# A nanobody against a Knr4/Smi1-like protein

The target is a Knr4/Smi1-like domain-containing protein from Nocardiopsaceae: MRAEDTDADAWLDQLLAELARLDAARPAEIRGCAEREVREILAECPFGAPPEAYVAFMRKAGRGAGNLFRGSNFYYPDCLGLWSYAQECQQQEDENVPLGDRFFFGHHQGYMLYFFKPEDERVWLYTLEGDGEEAVAPSFQAFVAEHVAIPERFWARFRERDEKNRRQ

The starting nanobody, numbered sequentially along its chain: QVQLQESGGGLVQAGGSLRLSCAASGSIFSLYMMGWYRQAPGKEREFVAAILSDGDTNYADSVKGRFTISRDNAKNTVYLQMNSLKPEDTAVYYCAVIRLLTFRIDYWGQGTQVTVSS

All structures and binding effects here come from computed models of the complex, not from measurement.

## CDR3 and its flanking loops

The first step is p.Thr102Tyr, in CDR3, where the threonine makes a backbone hydrogen bond to the target's Asn165. This mutation is predicted to make the binder far inferior to the incumbent, our best design so far, and no reliable pose emerges. Tyrosine could make the same backbone bond, so the contacts don't explain the loss.

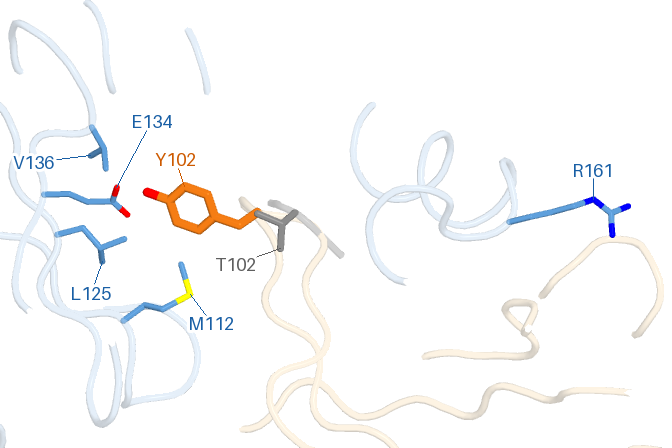
The p.Thr102Tyr site with target Met112, Leu125, Glu134, Val136 and Arg161; in close-ups the old side chain is gray, the new one orange and the target's residues blue. Each close-up shows one of several predicted models, with close polar atoms joined by dashes; the description keeps to bonds found in a majority of the models.

Next comes p.Ile28Val/p.Asp56Arg/p.Arg104Phe. Ile28 rests on the target's Gly110, and Arg104 only grazes its Asn165 and Gln168. Asp56, in CDR2, salt-bridges target Arg70, hydrogen-bonds to Trp155 and packs against both. With these mutations in place, predicted binding is worse and the docking uncertain. Turning a salt bridge into two facing positive charges is a plausible cause, though it isn't tested alone.

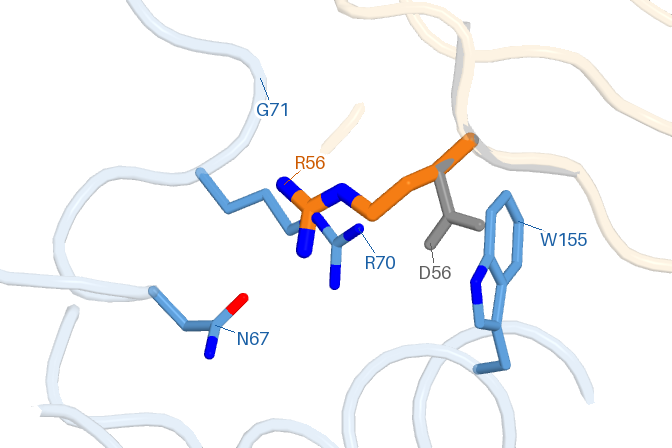
The p.Asp56Arg site, laid onto the earlier pose, with target Asn67, Arg70, Gly71 and Trp155.

In p.Asn58Val/p.Arg99His/p.Tyr107His, Asn58 starts out against the target's Trp155, Arg99 lies on its Met112, and Tyr107 hardly reaches its Glu129. The modelled binder underperforms the incumbent by a wide margin and finds no convincing placement. Histidine lacks arginine's long, flexible stem, which may matter at 99, but any of the three could be responsible.

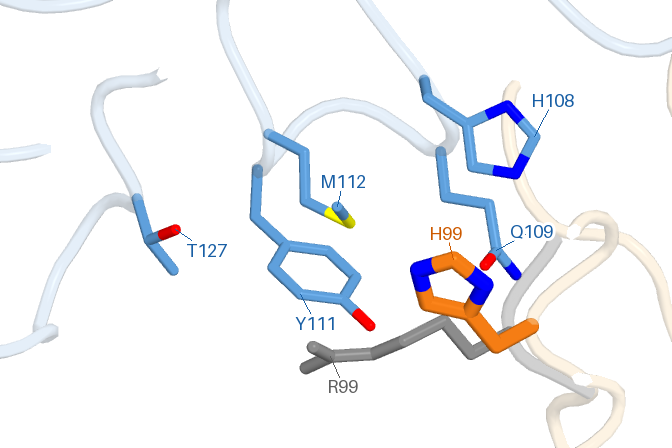
The p.Arg99His site with target His108, Gln109, Tyr111, Met112 and Thr127.

The following step, p.Tyr32His/p.Met33Leu/p.Tyr107Asn, pairs that peripheral tyrosine with two CDR1 residues. Tyr32 packs on the target's Tyr111, and Met33 on its Trp155 and Phe158. For predicted binding this is a setback, with no dependable pose. Methionine adapts well to aromatic faces, and a branched leucine may fit them less easily.

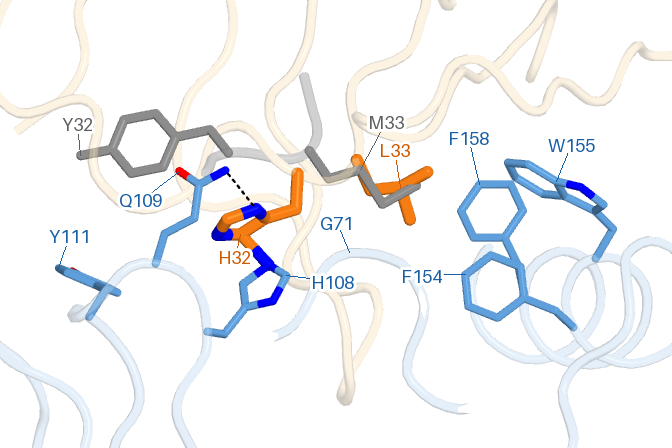
The p.Tyr32His/p.Met33Leu sites with target Gln109, Tyr111, Trp155 and Phe158.

Those CDR1 positions change again in p.Tyr32Ser/p.Met33Ala/p.Leu100Gly/p.Leu101Phe. In CDR3, Leu100 contacts the target's Gly71, Ser72 and His108 and hydrogen-bonds through its backbone to Gln109, while Leu101 lies against target His108 and His147. The set is expected to leave the binder inferior to the incumbent, and its position on the target is unresolved. Three of the mutations strip away packing surface, which a larger ring at 101 presumably cannot replace.

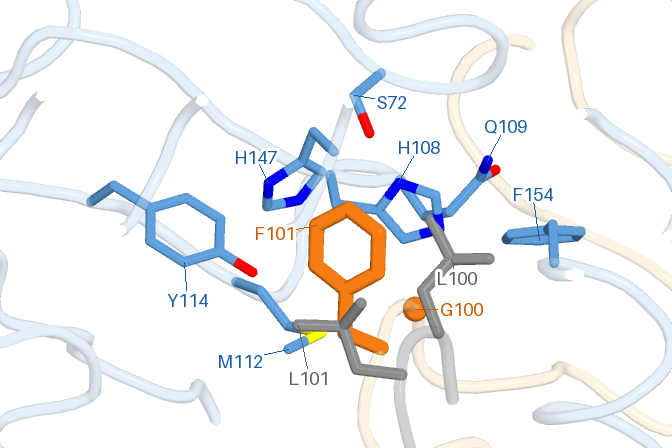
The p.Leu100Gly/p.Leu101Phe sites with target Ser72, His108, Gln109 and His147.

Now p.Leu100Trp changes only the leucine that sits between the target's Gly71 and His108. With tryptophan there, the binder is predicted to bind worse, and the model cannot place it with confidence. I would infer that this spot has too little room for an indole, especially if the backbone must stay close to target Gln109.

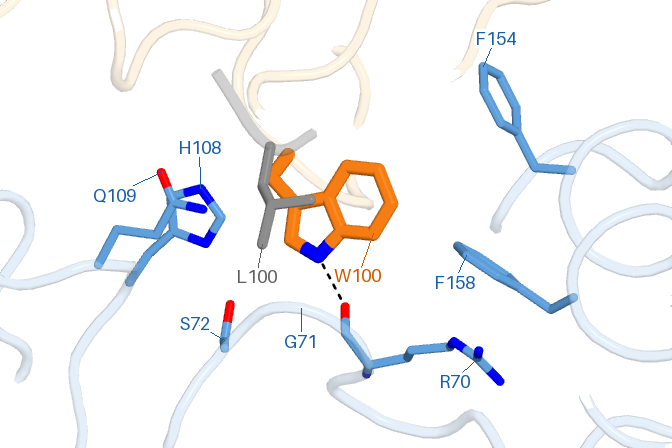
The p.Leu100Trp site with target Gly71, Ser72, His108, Gln109 and Phe154.

## CDR2 and the Arg70–Trp155 surface

In p.Tyr32Arg/p.Leu52Tyr/p.Asp54Gly, the binder gives up the tyrosine on target Tyr111 and two CDR2 residues. Leu52 nestles among the target's Arg70, Phe154 and Trp155, and Asp54 forms a salt bridge with that arginine. The variant underperforms the incumbent in the prediction and has no trustworthy pose. Glycine cannot keep the charge pair and tyrosine may crowd the leucine's niche, but these effects aren't separable.

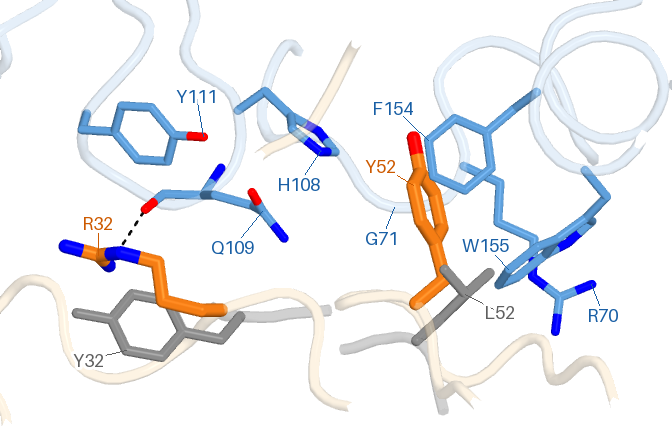
The p.Tyr32Arg/p.Leu52Tyr sites with target Arg70, Tyr111, Phe154 and Trp155.

Then comes p.Ala50Trp/p.Thr57Gln/p.Arg99Trp. Ala50 lies against the target's Trp155 and Phe158, Thr57 just brushes Trp155, and Arg99 contacts target Met112. In predicted binding this is a long way back from the incumbent, and no clear docking survives. Where a methyl group already reaches two aromatic rings, tryptophan probably won't fit, although the second tryptophan could also contribute.

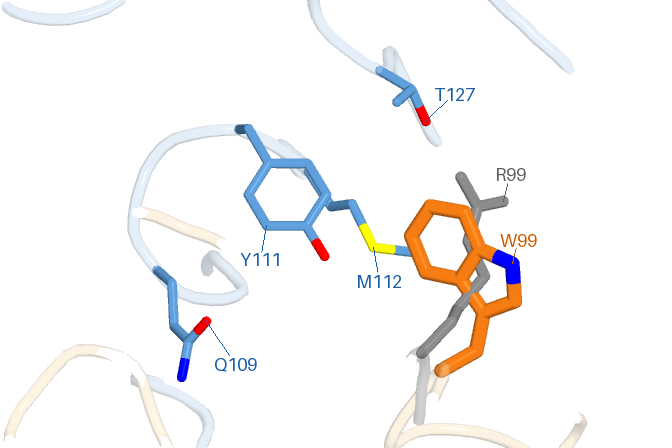
The p.Arg99Trp site with target Gln109, Tyr111, Met112 and Thr127.

## Around the target's His107–Tyr111 segment

The next step is p.Leu31Phe/p.Leu100Ile/p.Leu101Val. Leu31, in CDR1, touches the target's His107 and Gln109. Leu100 lies by target Gly71, Ser72 and His108, and Leu101 by His108 and His147. Together the mutations are predicted to make the binder far superior, and it becomes the incumbent.

Phe31 keeps target His107 and reaches Asn73 and Asp78. Ile100 retains the backbone bond to target Gln109 and packs on Gly71, Gln109 and Phe154, while Val101 touches only His108. Elsewhere, Met33 gains target Phe154, Leu52 gains Gly71, and Arg99 moves from Met112 to Tyr111, as Ile28 and Tyr32 lose their contacts. A broader ring and a more compact CDR3 may seat the binder better, but the credit belongs to the set.

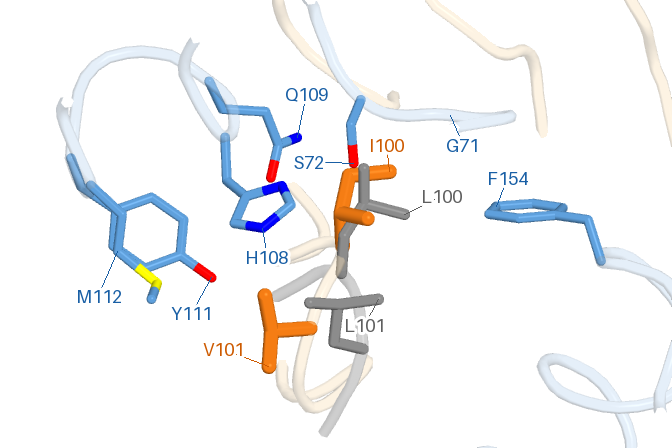
The p.Leu100Ile/p.Leu101Val sites with target Gly71, His108, Gln109 and Phe154.

On this new background, p.Arg99Met/p.Ile100Thr/p.Val101Phe replaces the arginine on target Tyr111, the isoleucine among Gly71, Gln109 and Phe154, and the valine on His108. With all three in place, the binder is expected to bind far worse, and its pose is undetermined. Phenylalanine may be too bulky at 101. It also appeared in an earlier losing combination, though never alone.

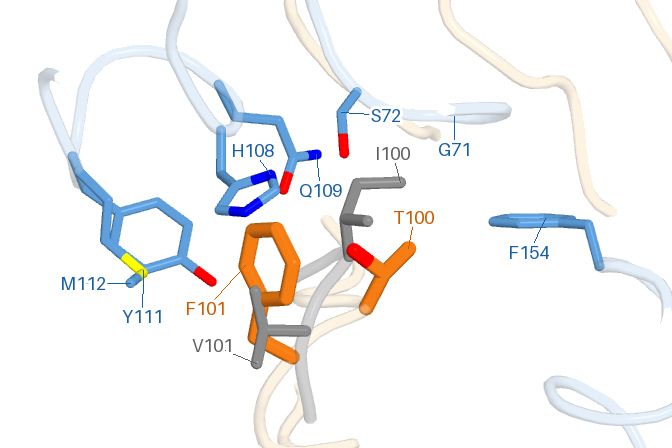
The p.Ile100Thr/p.Val101Phe sites, laid onto the earlier pose, with target Gly71, His108, Gln109 and Phe154.

The step p.Asn58Tyr/p.Ile100Trp/p.Thr102Ser alters the asparagine on target Trp155, that same isoleucine, and the threonine whose backbone bonds to target Asn165. The modelled variant falls far short of the incumbent, without a credible docking. Tryptophan at 100 was already unfavorable by itself, so crowding there is my first suspect.

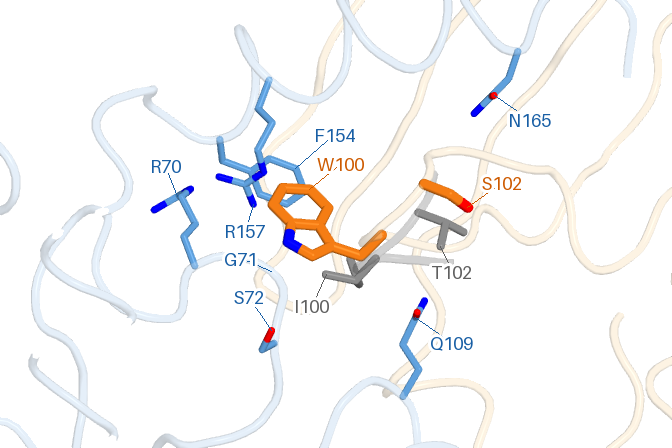
The p.Ile100Trp/p.Thr102Ser sites, laid onto the earlier pose, with target Gly71, Gln109, Phe154 and Asn165.

## The Arg70–Asp78 stretch and its neighbors

In p.Phe31Leu/p.Ser53Tyr/p.Val101Leu, two positions return to leucine: Phe31, which covers the target's Asn73, Asp78 and His107, and Val101, on its His108. Ser53 is hydrogen-bonded to target Asn73. For predicted binding this is a large retreat, and the complex is poorly defined. The reversions may undo much of the earlier gain, and tyrosine is unlikely to mimic serine's short-range bond.

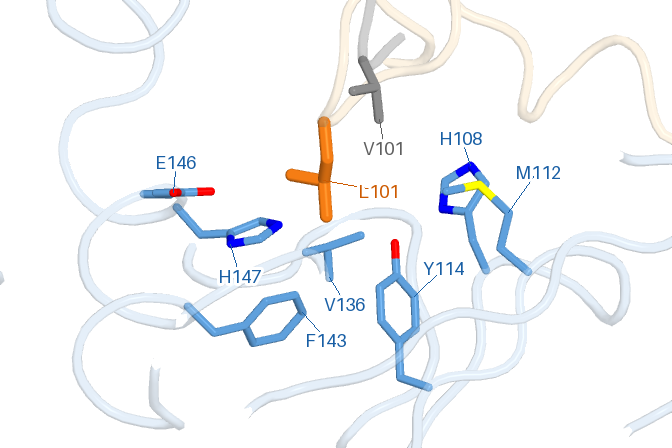
The p.Val101Leu site with target His108, Met112, Tyr114 and His147.

The single mutation p.Asp54Gln replaces the aspartate that salt-bridges the target's Arg70. It is predicted to make the binder far inferior to the incumbent. Gln54 hydrogen-bonds to the backbone of target Ser72 instead, and Phe31 comes away from target Asn73 and Asp78. A neutral hydrogen bond appears to be a poor substitute for this charge pair, which may also help hold CDR1 in position.

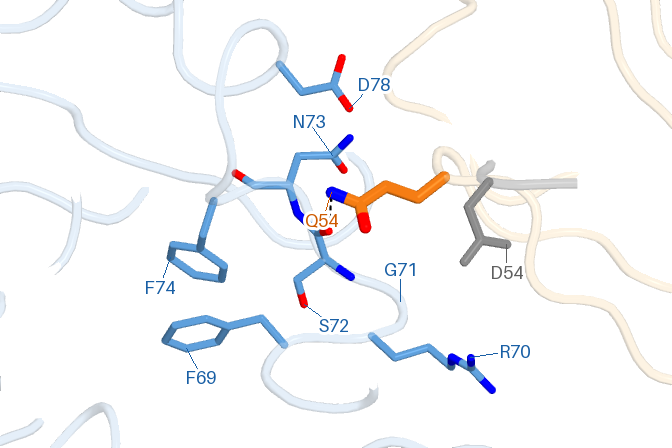
The p.Asp54Gln site with target Arg70, Ser72, Asn73 and Asp78.

Next, p.Phe31Asp/p.Ile98Thr/p.Arg99Asn changes the ring beside target Asp78 and His107, along with the arginine on target Tyr111. Ile98 packs on the target's Phe158 and makes a backbone hydrogen bond to its Gln109. With these mutations, computed binding is much worse and no pose is reliable. All three remove nonpolar surface, and Asp31 would probably be repelled by target Asp78.

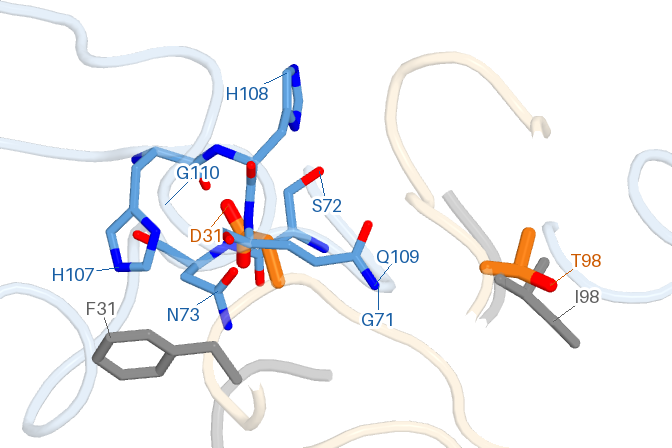
The p.Phe31Asp/p.Ile98Thr sites, laid onto the earlier pose, with target Asn73, His107, Gln109 and Gly110.

The step p.Ile98Val/p.Arg99Met/p.Ile100Thr/p.Asp106Gly stays within CDR3. Ile98 and Ile100 both bond to target Gln109 through their backbones, packing on Phe158 and around Gly71 respectively. Arg99 lies on target Tyr111, and Asp106 by now has no stable partner. The variant is predicted to outperform the incumbent and takes its place.

Val98 and Met99 preserve their predecessors' contacts, and Gly106 makes no lasting one. Thr100 keeps isoleucine's interactions and adds hydrogen bonds to target Gln109 and the Gly71 backbone. Phe31 exchanges packing on target Asn73 for a backbone bond to it, Ser53 bonds to target Asp78, and Leu52 loses Gly71. Threonine's branched shape and hydroxyl plausibly suit this polar niche, though its effect isn't isolated. Met99 and Thr100 fared badly alongside Phe101, which strengthens the suspicion against that ring.

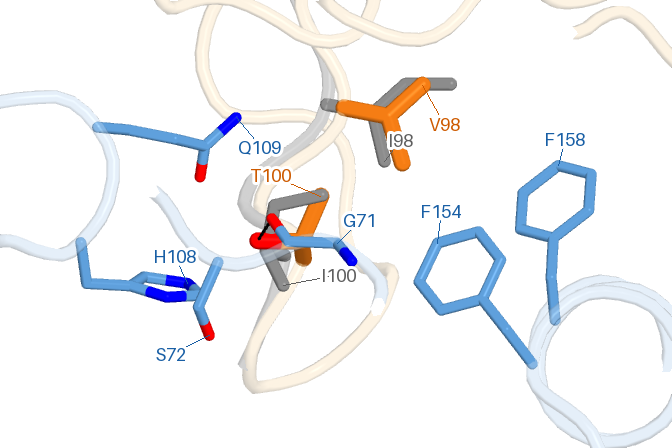
The p.Ile98Val/p.Ile100Thr sites with target Gly71, Gln109, Phe154 and Phe158.

Then p.Phe31Trp enlarges the CDR1 ring, which at this point packs on the target's His107 while its backbone bonds to Asn73. In predicted binding this is an improvement, and it is carried forward. Trp31 keeps both interactions and spreads onto target Asp78, Leu82, Tyr85, Gln109 and Gly110. Leu52 regains target Gly71, while Thr100 loses Phe154. The indole seems to fill a broad, partly hydrophobic patch that phenylalanine only partly covers.

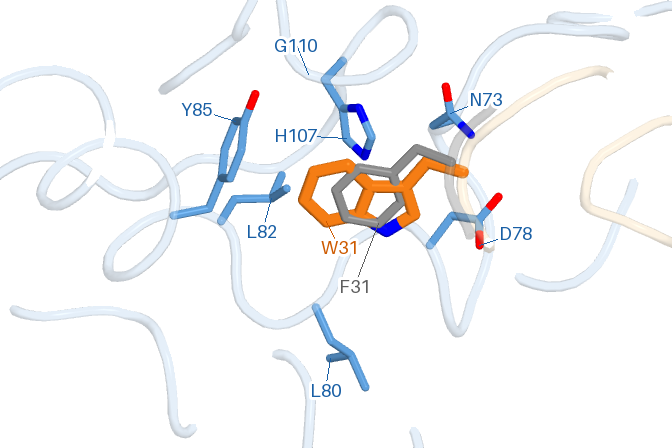
The p.Phe31Trp site with target Asn73, Asp78, Leu82, Tyr85, His107 and Gly110.

## The whole interface

The best design overall carries p.Leu31Trp/p.Ile98Val/p.Arg99Met/p.Leu100Thr/p.Leu101Val/p.Asp106Gly. It is predicted to bind far better than the starting nanobody, with a confidently modelled interface.

Its sequence is: QVQLQESGGGLVQAGGSLRLSCAASGSIFSWYMMGWYRQAPGKEREFVAAILSDGDTNYADSVKGRFTISRDNAKNTVYLQMNSLKPEDTAVYYCAVVMTVTFRIGYWGQGTQVTVSS

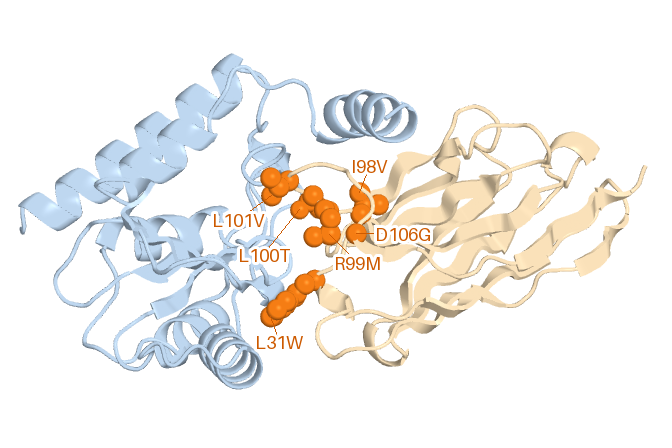
The final complex, target in pale blue and binder in pale orange, with side chains that differ from the start as orange spheres.

The predictions favor a large aromatic at binder position 31, reaching the target's Leu82, Tyr85 and His107, and a negative charge at 54, facing target Arg70. Single mutations support both. Asp56 pairs with the same arginine and is probably worth keeping.

In CDR3, the favored designs have compact, branched residues at 98, 100 and 101. The backbones of 98 and 100 bond to target Gln109, threonine at 100 adds polar contacts, and a long, flexible residue at 99 lies on target Tyr111. The target's aromatic helical face, Phe154, Trp155 and Phe158, is covered by the binder's Met33, Ala50, Leu52, Phe47 and Phe103. Farther along that helix, framework Tyr37 and Arg45 hydrogen-bond to target Asp162 and Arg166, and the backbones of Thr102 and Phe103 bond to Asn165.

The models most clearly disfavor tryptophan at 100, tyrosine at 102 and neutralizing Asp54. On the weaker evidence of combined mutations, they also argue against bulky rings at 50 or 101, an acid at 31 and a positive charge at 56.